Target, a DUF7718 domain-containing protein: MGRRTEYVIMFDDGVRKRHSHQTEKGCVQYFVVQLEVKVEDVWKVVIRYDCAHGFAHIDTYDLRGNQRKTELDLTFESALSYADWDLNENWEKYTQKFLRGEKL

Starting nanobody, numbered sequentially rather than by an antibody scheme: EVQLLESGGGEVQPGGSLRLSCAASGFTIGSYPMSWYRQAPGKQREWVSHILPNGNIKYAESVKGRFTISRDNAKNTLYLQMSSLRAEDTAVYYCARLSPSGGRLTTVWGQGTLVTVKP

Predicted structure:
Amino acid sequence: MGRRTEYVIMFDDGVRKRHSHQTEKGCVQYFVVQLEVKVEDVWKVVIRYDCAHGFAHIDTYDLRGNQRKTELDLTFESALSYADWDLNENWEKYTQKFLRGEKL
Amino acid sequence: EVQLLESGGGEVQPGGSLRLSCAASGFTIGSYPMSWYRQAPGKQREWVSHILPNGNIKYAESVKGRFTISRDNAKNTLYLQMSSLRAEDTAVYYCARLSPSGGRLTTVWGQGTLVTVKP
Repeated sequence: MGRRTEYVIMFDDGVRKRHSHQTEKGCVQYFVVQLEVKVEDVWKVVIRYDCAHGFAHIDTYDLRGNQRKTELDLTFESALSYADWDLNENWEKYTQKFLRGEKL
Repeated sequence: EVQLLESGGGEVQPGGSLRLSCAASGFTIGSYPMSWYRQAPGKQREWVSHILPNGNIKYAESVKGRFTISRDNAKNTLYLQMSSLRAEDTAVYYCARLSPSGGRLTTVWGQGTLVTVKP
């Protein structure tokens, strides 16, 4: 039977990390860890780490919703822990760039 | 100038042990995600292990229980203790510093050190 973990960390008013992952028999089966910023009462994704399509990867977005994808040469377990660390460390910088309309 | 210099590679019998070192200069090793990768002849480079600034450690499934990553911040050096070595562990081992840049991962590589496990 798989275990599912989901939670939200509020970094500041209108800035949060959303974390979701599922394990089965001790192995990470999927994950999504993302930074979201509230713009005009709508939560927008700034950067998302996930494992869609069988590979760990990063999706980044600008204010207009344009997306860039980058593959990670990491296992799901490594990418999950890296993602949590990266967003905990760098959320303020990423938020500032996003709100200025800059690409990450 | 950021540099990574690996050492400690050599020839070893199956079941043997080696300790790899990666001396870092130009930055503080404990402030960045640090990883070991390896590349066997004719194969793609594969991730082996990482240690994050917050102390989180992860290993590739193929090396769990046999390899141990660590760092010594006073010596600014990353280590990989390898034991129970097998022929399939033969590869050039690379130290890497990973730097997040939003949607990009910038990697600084060392020159590599060869580990040969004799059949």

All structures and outcomes here are computed predictions, not laboratory measurements.

## Variant 1: N56→T and P100→L

Binder N56 in CDR2 hydrogen-bonds to target S81, while P100 in CDR3 rests against the target's helical Y82, W85 and D86. With both mutations, predicted affinity is essentially unchanged, and the starting design remains the baseline. T56 only grazes S81, and L100 brushes target Y49, I58, Y82, D86 and Y94. Binder L98 replaces W47 against target L74, and binder G102 loses a backbone hydrogen bond to Y94. Gains and losses may cancel.

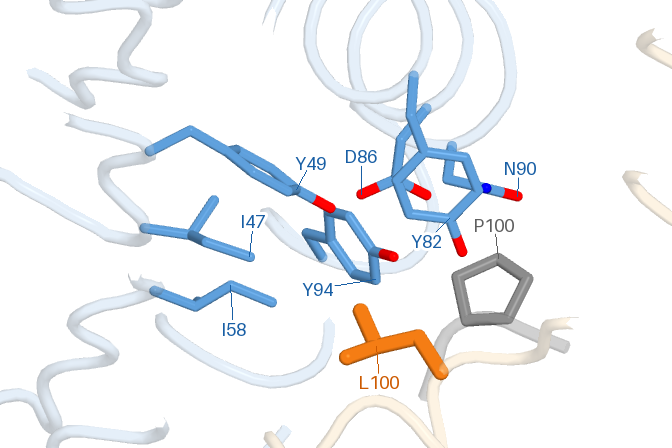
P100→L is shown with the old side chain gray, the new one orange and target residues, including Y49, I58 and Y82, blue. Throughout, dashed lines are the polar contacts of just the one model drawn; some don't hold up in repeat predictions, and the text doesn't count them.

## Variant 2: P53→F and L105→Y

Aromatic residues replace CDR2's P53, which touches target W85, and CDR3's L105, which touches target L72 and Y82. Predicted affinity decreases sharply, and neither mutation is kept. The binder has no reliable modelled placement. Added bulk may be responsible, but the two effects cannot be separated.

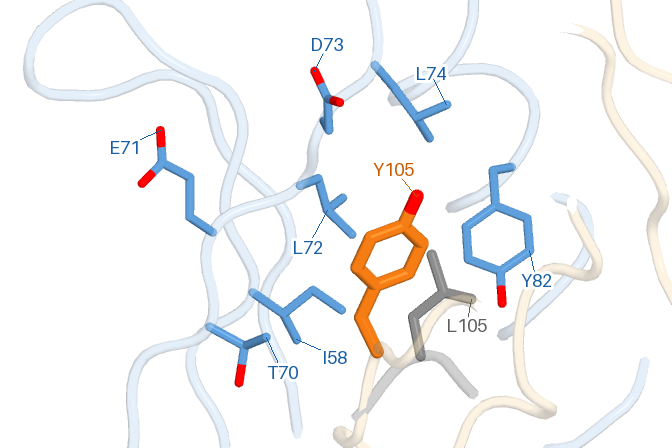
L105→Y is shown with target T70, L72, L74 and Y82.

## Variant 3: H50→M

H50 in CDR2 lies against target S78 and hydrogen-bonds to it. Methionine increases predicted affinity, and this variant becomes the baseline. M50 still touches S78 and also reaches target Y82, although binder G102 and G103 lose backbone hydrogen bonds to target Y94 and T70. A flexible, nonpolar side chain probably suits this partly aromatic helix face better than a polar ring.

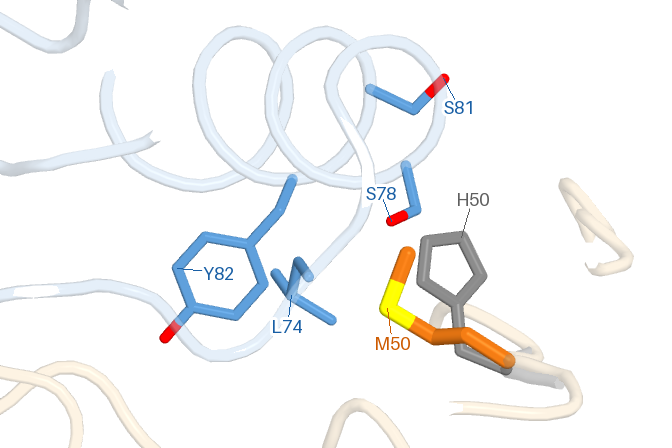
H50→M is shown with target L74, S78, S81 and Y82.

## Variant 4: P33→Y and P100→N

Binder P33 in CDR1 and P100 in CDR3 both lean on target Y82 and W85, and P100 also meets D86. The pair of mutations causes a large decrease in predicted affinity and is dropped. No dependable bound arrangement emerges. Losing both proline rings may disrupt the fit against the aromatics, though neither mutation can be blamed alone.

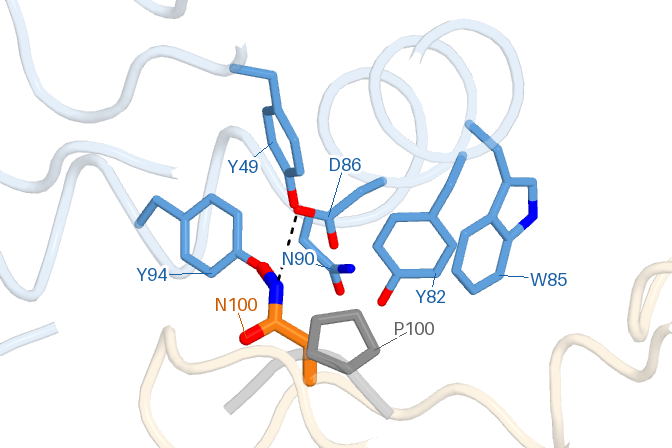
P100→N appears beside target Y82, W85 and D86.

## Variant 5: P53→L

This mutation changes only the CDR2 proline that sits against target W85. Predicted affinity decreases steeply, so P53 stays. Leucine still touches W85, and the contacts do not explain the loss. Proline's compact ring and restricted backbone may hold the loop in a shape that fits the target.

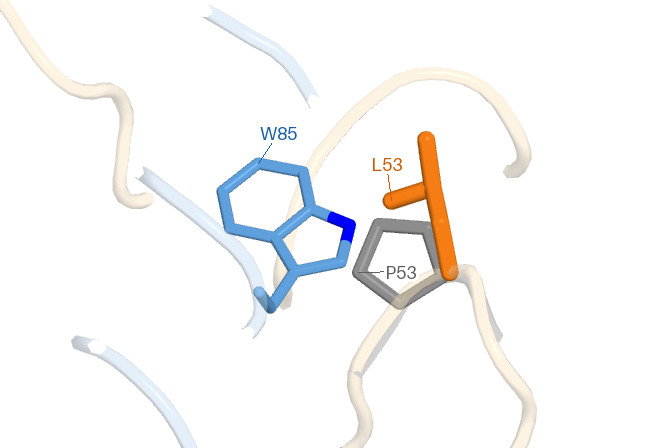
P53→L is shown next to target W85.

## Variant 6: P33→M

Methionine replaces the CDR1 proline that contacts target Y82 and W85. The result is a large decrease in predicted affinity, and the baseline stands. M33 touches target L74 and Y82 but leaves W85. Packing is also lost between binder Y37 and target D73, and between binder M50 and Y82, suggesting that a larger side chain here unseats neighbouring parts of the interface.

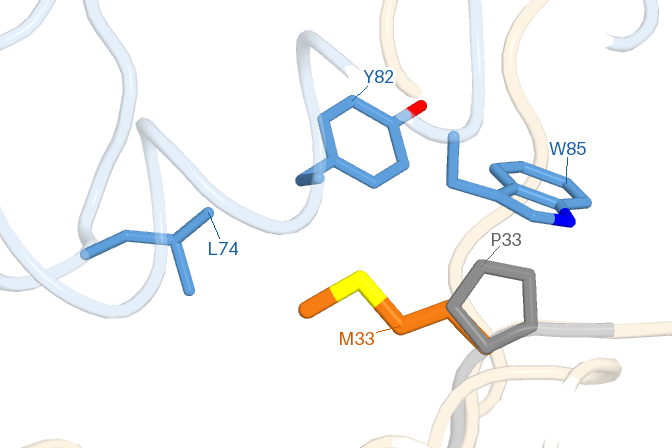
P33→M is shown with target L74, Y82 and W85.

## Variant 7: N54→W

N54, a small polar residue in CDR2, rests on target W85. With tryptophan in its place, predicted affinity decreases greatly, and the mutation is discarded. W54 keeps the W85 contact and adds target N88, but binder L52 separates from target Y82. The large ring may gain its extra reach at the cost of the loop's fit.

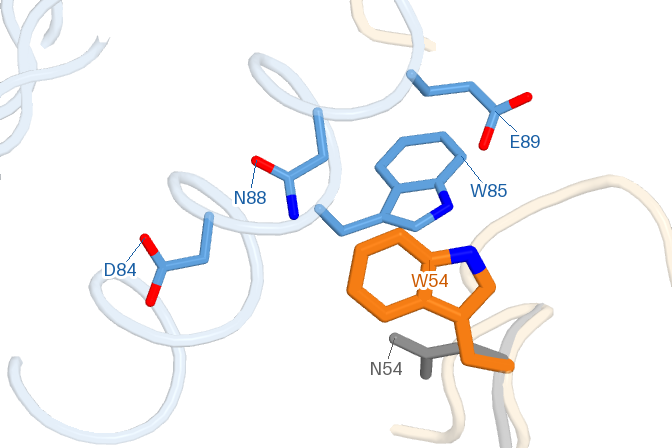
N54→W appears with target D84, W85, N88 and E89.

## Variant 8: G102→T

In the baseline, G102 in CDR3 makes a backbone hydrogen bond to target R68. Threonine leaves predicted affinity about the same and is not adopted. T102 touches target K97 and L104 instead of bonding to R68, apparently an even exchange.

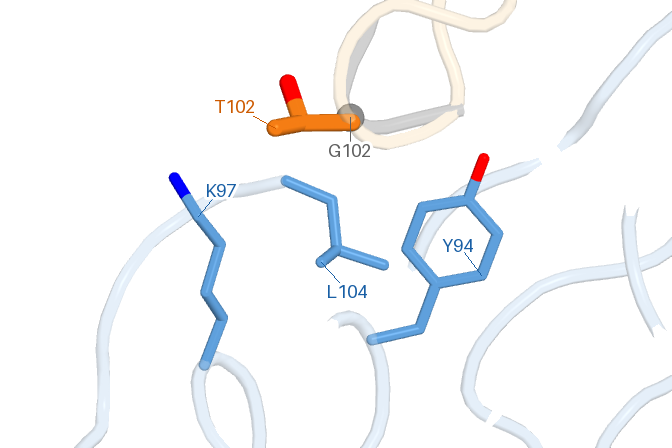
G102→T is shown with target Y94, K97 and L104.

## Variant 9: R104→Y

Binder R104 in CDR3 lies against target R68, placing positive charges close together. Predicted affinity hardly moves with tyrosine, so arginine remains. Y104 contacts target R68 and T70, and binder G103 regains its backbone hydrogen bond to T70. Removing the like-charge pair brings no clear benefit, perhaps because solvent already screens the repulsion.

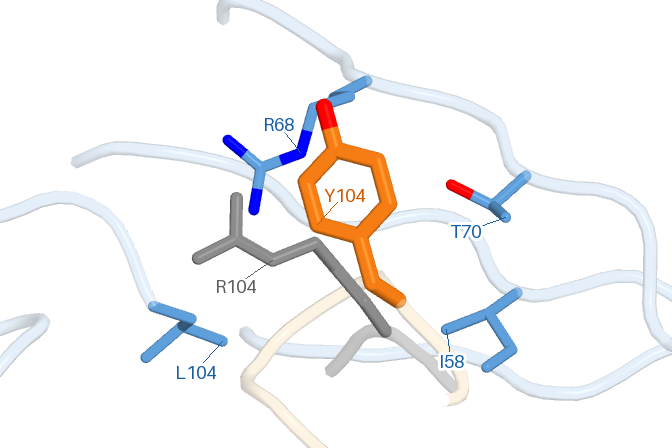
Binder R104→Y is shown near target I58, R68 and T70.

## Variant 10: P53→Y

Tyrosine replaces the CDR2 proline beside target W85. Predicted affinity decreases sharply, and the baseline is retained. The complex cannot be modelled with confidence. Since leucine and tyrosine each fare poorly alone, the likely requirement is proline's small size or backbone geometry, rather than simply a nonpolar surface against W85.

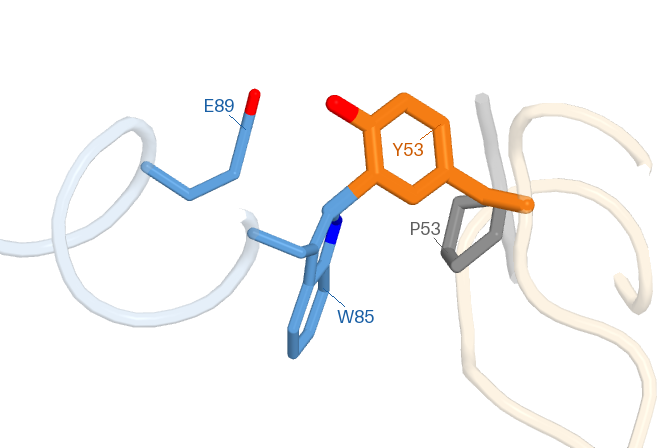
P53→Y appears beside target W85 and E89.

## Variant 11: S99→G and P100→N

In CDR3, S99 makes only glancing contact with target Y82, while P100 sits against Y82, W85 and D86. Together the mutations leave predicted affinity roughly level, and neither is carried forward. The G99 backbone hydrogen-bonds to Y82, and N100 retains only W85. Binder M50 gains target L74, while G102 loses its bond to target R68. The new interactions may offset the lost ones. Tolerance of N100 here also hints that P33→Y is the more damaging mutation in variant 4.

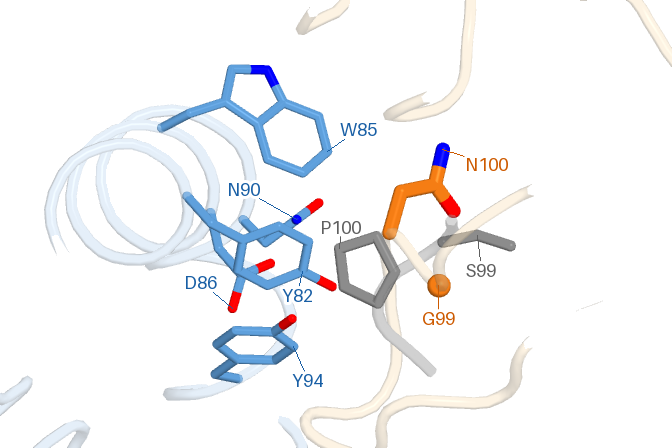
S99→G and P100→N are shown with target Y82, W85 and D86.

## Variant 12: P100→L and G102→F

These CDR3 mutations replace the proline on target Y82, W85 and D86 and the glycine whose backbone bonds to target R68. Predicted affinity increases, and both join M50 in the baseline. F102 settles among target T60, Y94, K97, F98 and L104, while L100 shifts to target I58. Binder S101 gains a hydrogen bond to K97, M50 reaches target L74, and binder L105 trades target L72 and Y82 for T70. Burying a phenyl ring among aromatics and the lysine's hydrocarbon stem is a plausible source of the gain, but this variant does not isolate it.

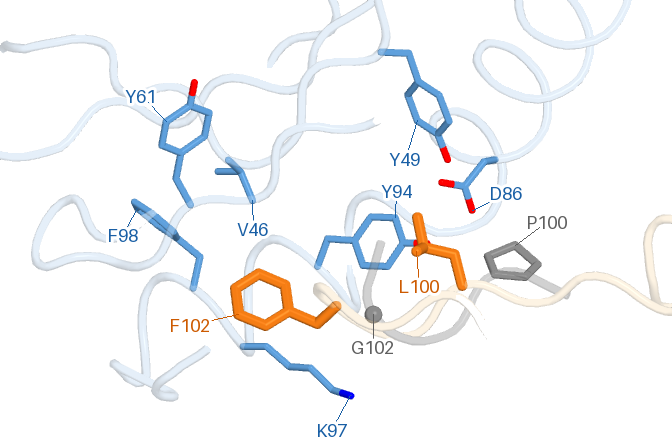
G102→F and P100→L are shown with target residues including Y49, D86, Y94, K97 and F98.

## Variant 13: N54→L

Leucine is similar in size to the CDR2 asparagine that touches target W85, but it is nonpolar. Predicted affinity decreases greatly, so N54 is kept. The prediction gives no trustworthy binding geometry. Together with the tryptophan result, this suggests that the loop depends on asparagine's polarity or its ease in forming tight turns.

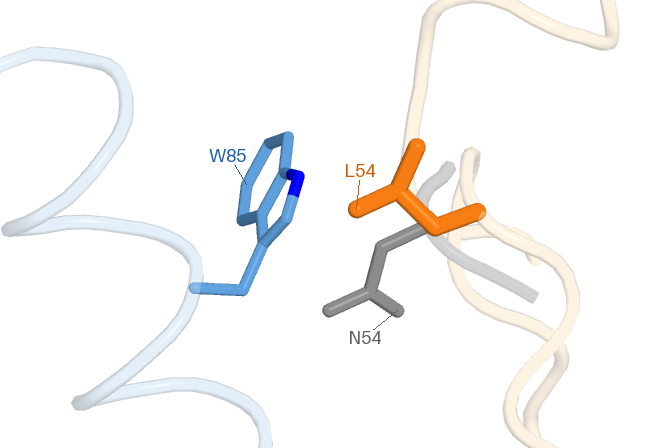
N54→L is shown next to target W85.

## Variant 14: S35→Y

S35 in CDR1 only just reaches target L74. Tyrosine produces a large decrease in predicted affinity and is rejected. The binder's position becomes too uncertain to assign contacts. There is probably too little room for an aromatic ring where serine fits.

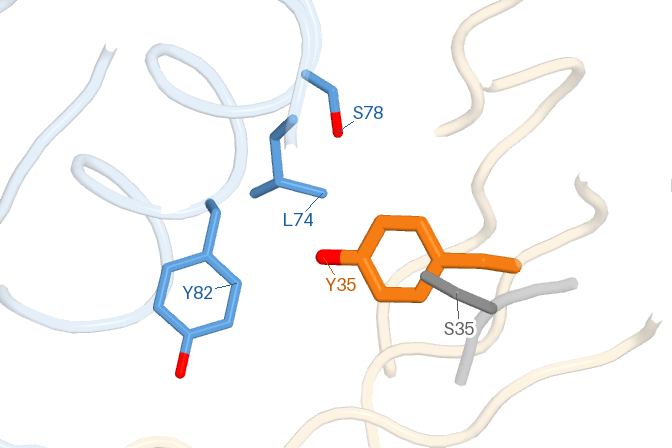
S35→Y appears with target L74, S78 and Y82.

## Variant 15: S31→N

S31 in CDR1 has no consistent contact with the target. Predicted affinity is about the same with asparagine, and serine stays in the baseline. N31 likewise finds no steady partner, as expected for a mild polar exchange outside the interface.

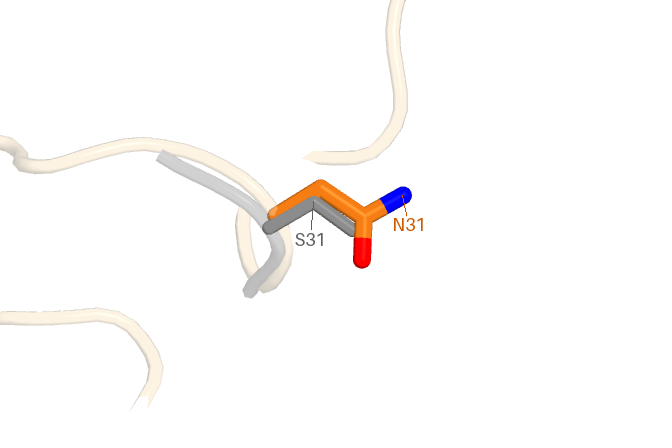
S31→N is shown with no target residue near enough to draw.

## Variant 16: L100→P

This mutation restores proline in CDR3, where L100 contacts target I58. Predicted affinity increases, making this the baseline. P100 again lies against target Y82, W85 and D86. Binder F102 gains target V46 and a backbone hydrogen bond to R68 but leaves target L104. Binder S101 loses its bond to target K97, and L105 its contact with target T70.

Proline probably fits the helix better and helps position the phenyl ring. This design differs from variant 3 only by G102→F, so phenylalanine appears to account for the gain in variant 12.

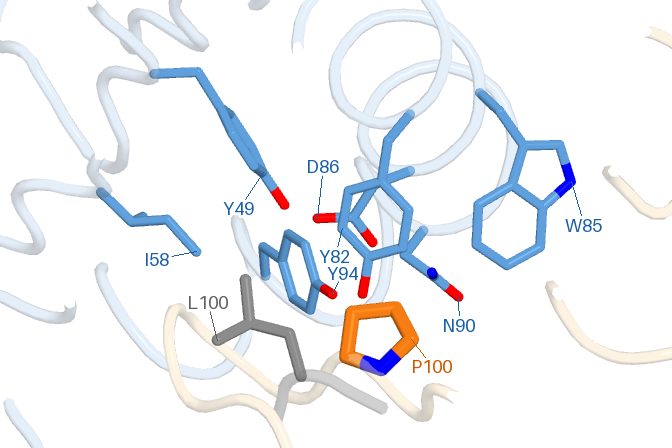
L100→P is shown with target I58, Y82, W85 and D86.

## Variant 17: F102→L

F102 in CDR3 contacts target V46, T60, Y94, K97 and F98, and its backbone hydrogen-bonds to R68 and Y94. Leucine decreases predicted affinity, so phenylalanine stays. L102 preserves the backbone bonds and still touches T60, Y94 and K97, but it loses V46 and F98. The smaller side chain probably fills this pocket less completely.

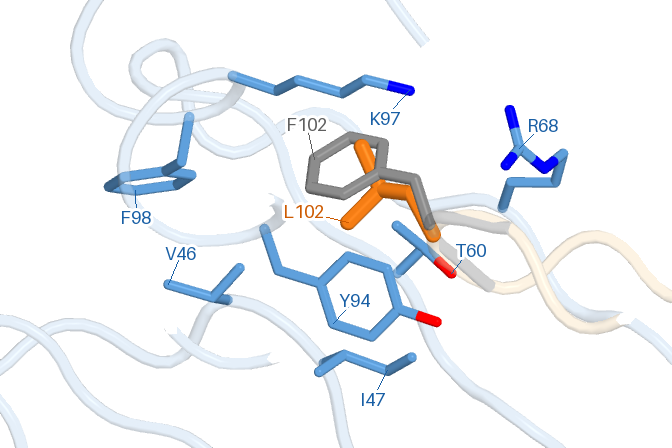
F102→L is shown with target V46, T60, R68, Y94, K97 and F98.

## Final design

The best design overall is variant 16, which carries H50→M and G102→F and has far higher predicted affinity than the start, with a confidently modelled interface.

Final sequence: EVQLLESGGGEVQPGGSLRLSCAASGFTIGSYPMSWYRQAPGKQREWVSMILPNGNIKYAESVKGRFTISRDNAKNTLYLQMSSLRAEDTAVYYCARLSPSFGRLTTVWGQGTLVTVKP

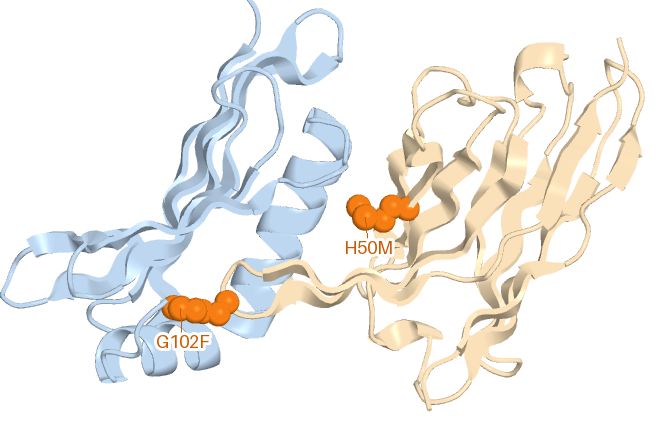
The whole final complex is shown with the target pale blue, the binder pale orange and the side chains from H50→M and G102→F as orange spheres.

## What the predictions favor

The interface centres on the target helix bearing S78, S81, Y82 and W85. Against Y82 and W85, the predictions favor compact binder residues: P33, P53, N54 and P100. Position 100 is the most tolerant of these, although proline outperforms leucine when F102 is present. At position 50, flexible, nonpolar methionine is preferred to histidine and spans target L74, S78 and Y82. At position 102, an aromatic ring suits the pocket formed by target V46, T60, Y94, K97 and F98, whereas leucine does less well and threonine offers no gain over glycine.

Other modelled contacts come from binder positions that no variant tests. Y37 hydrogen-bonds to the target D73 backbone, W47, L52 and L98 supply nonpolar packing, and K58 and K64 form salt bridges with target E77.

Little is predicted to come from S31→N or from removing the binder's charge with R104→Y. The changes to avoid are larger side chains at binder positions 33, 35 and 53 and hydrophobic replacements for N54, even where they appear to preserve or add a contact.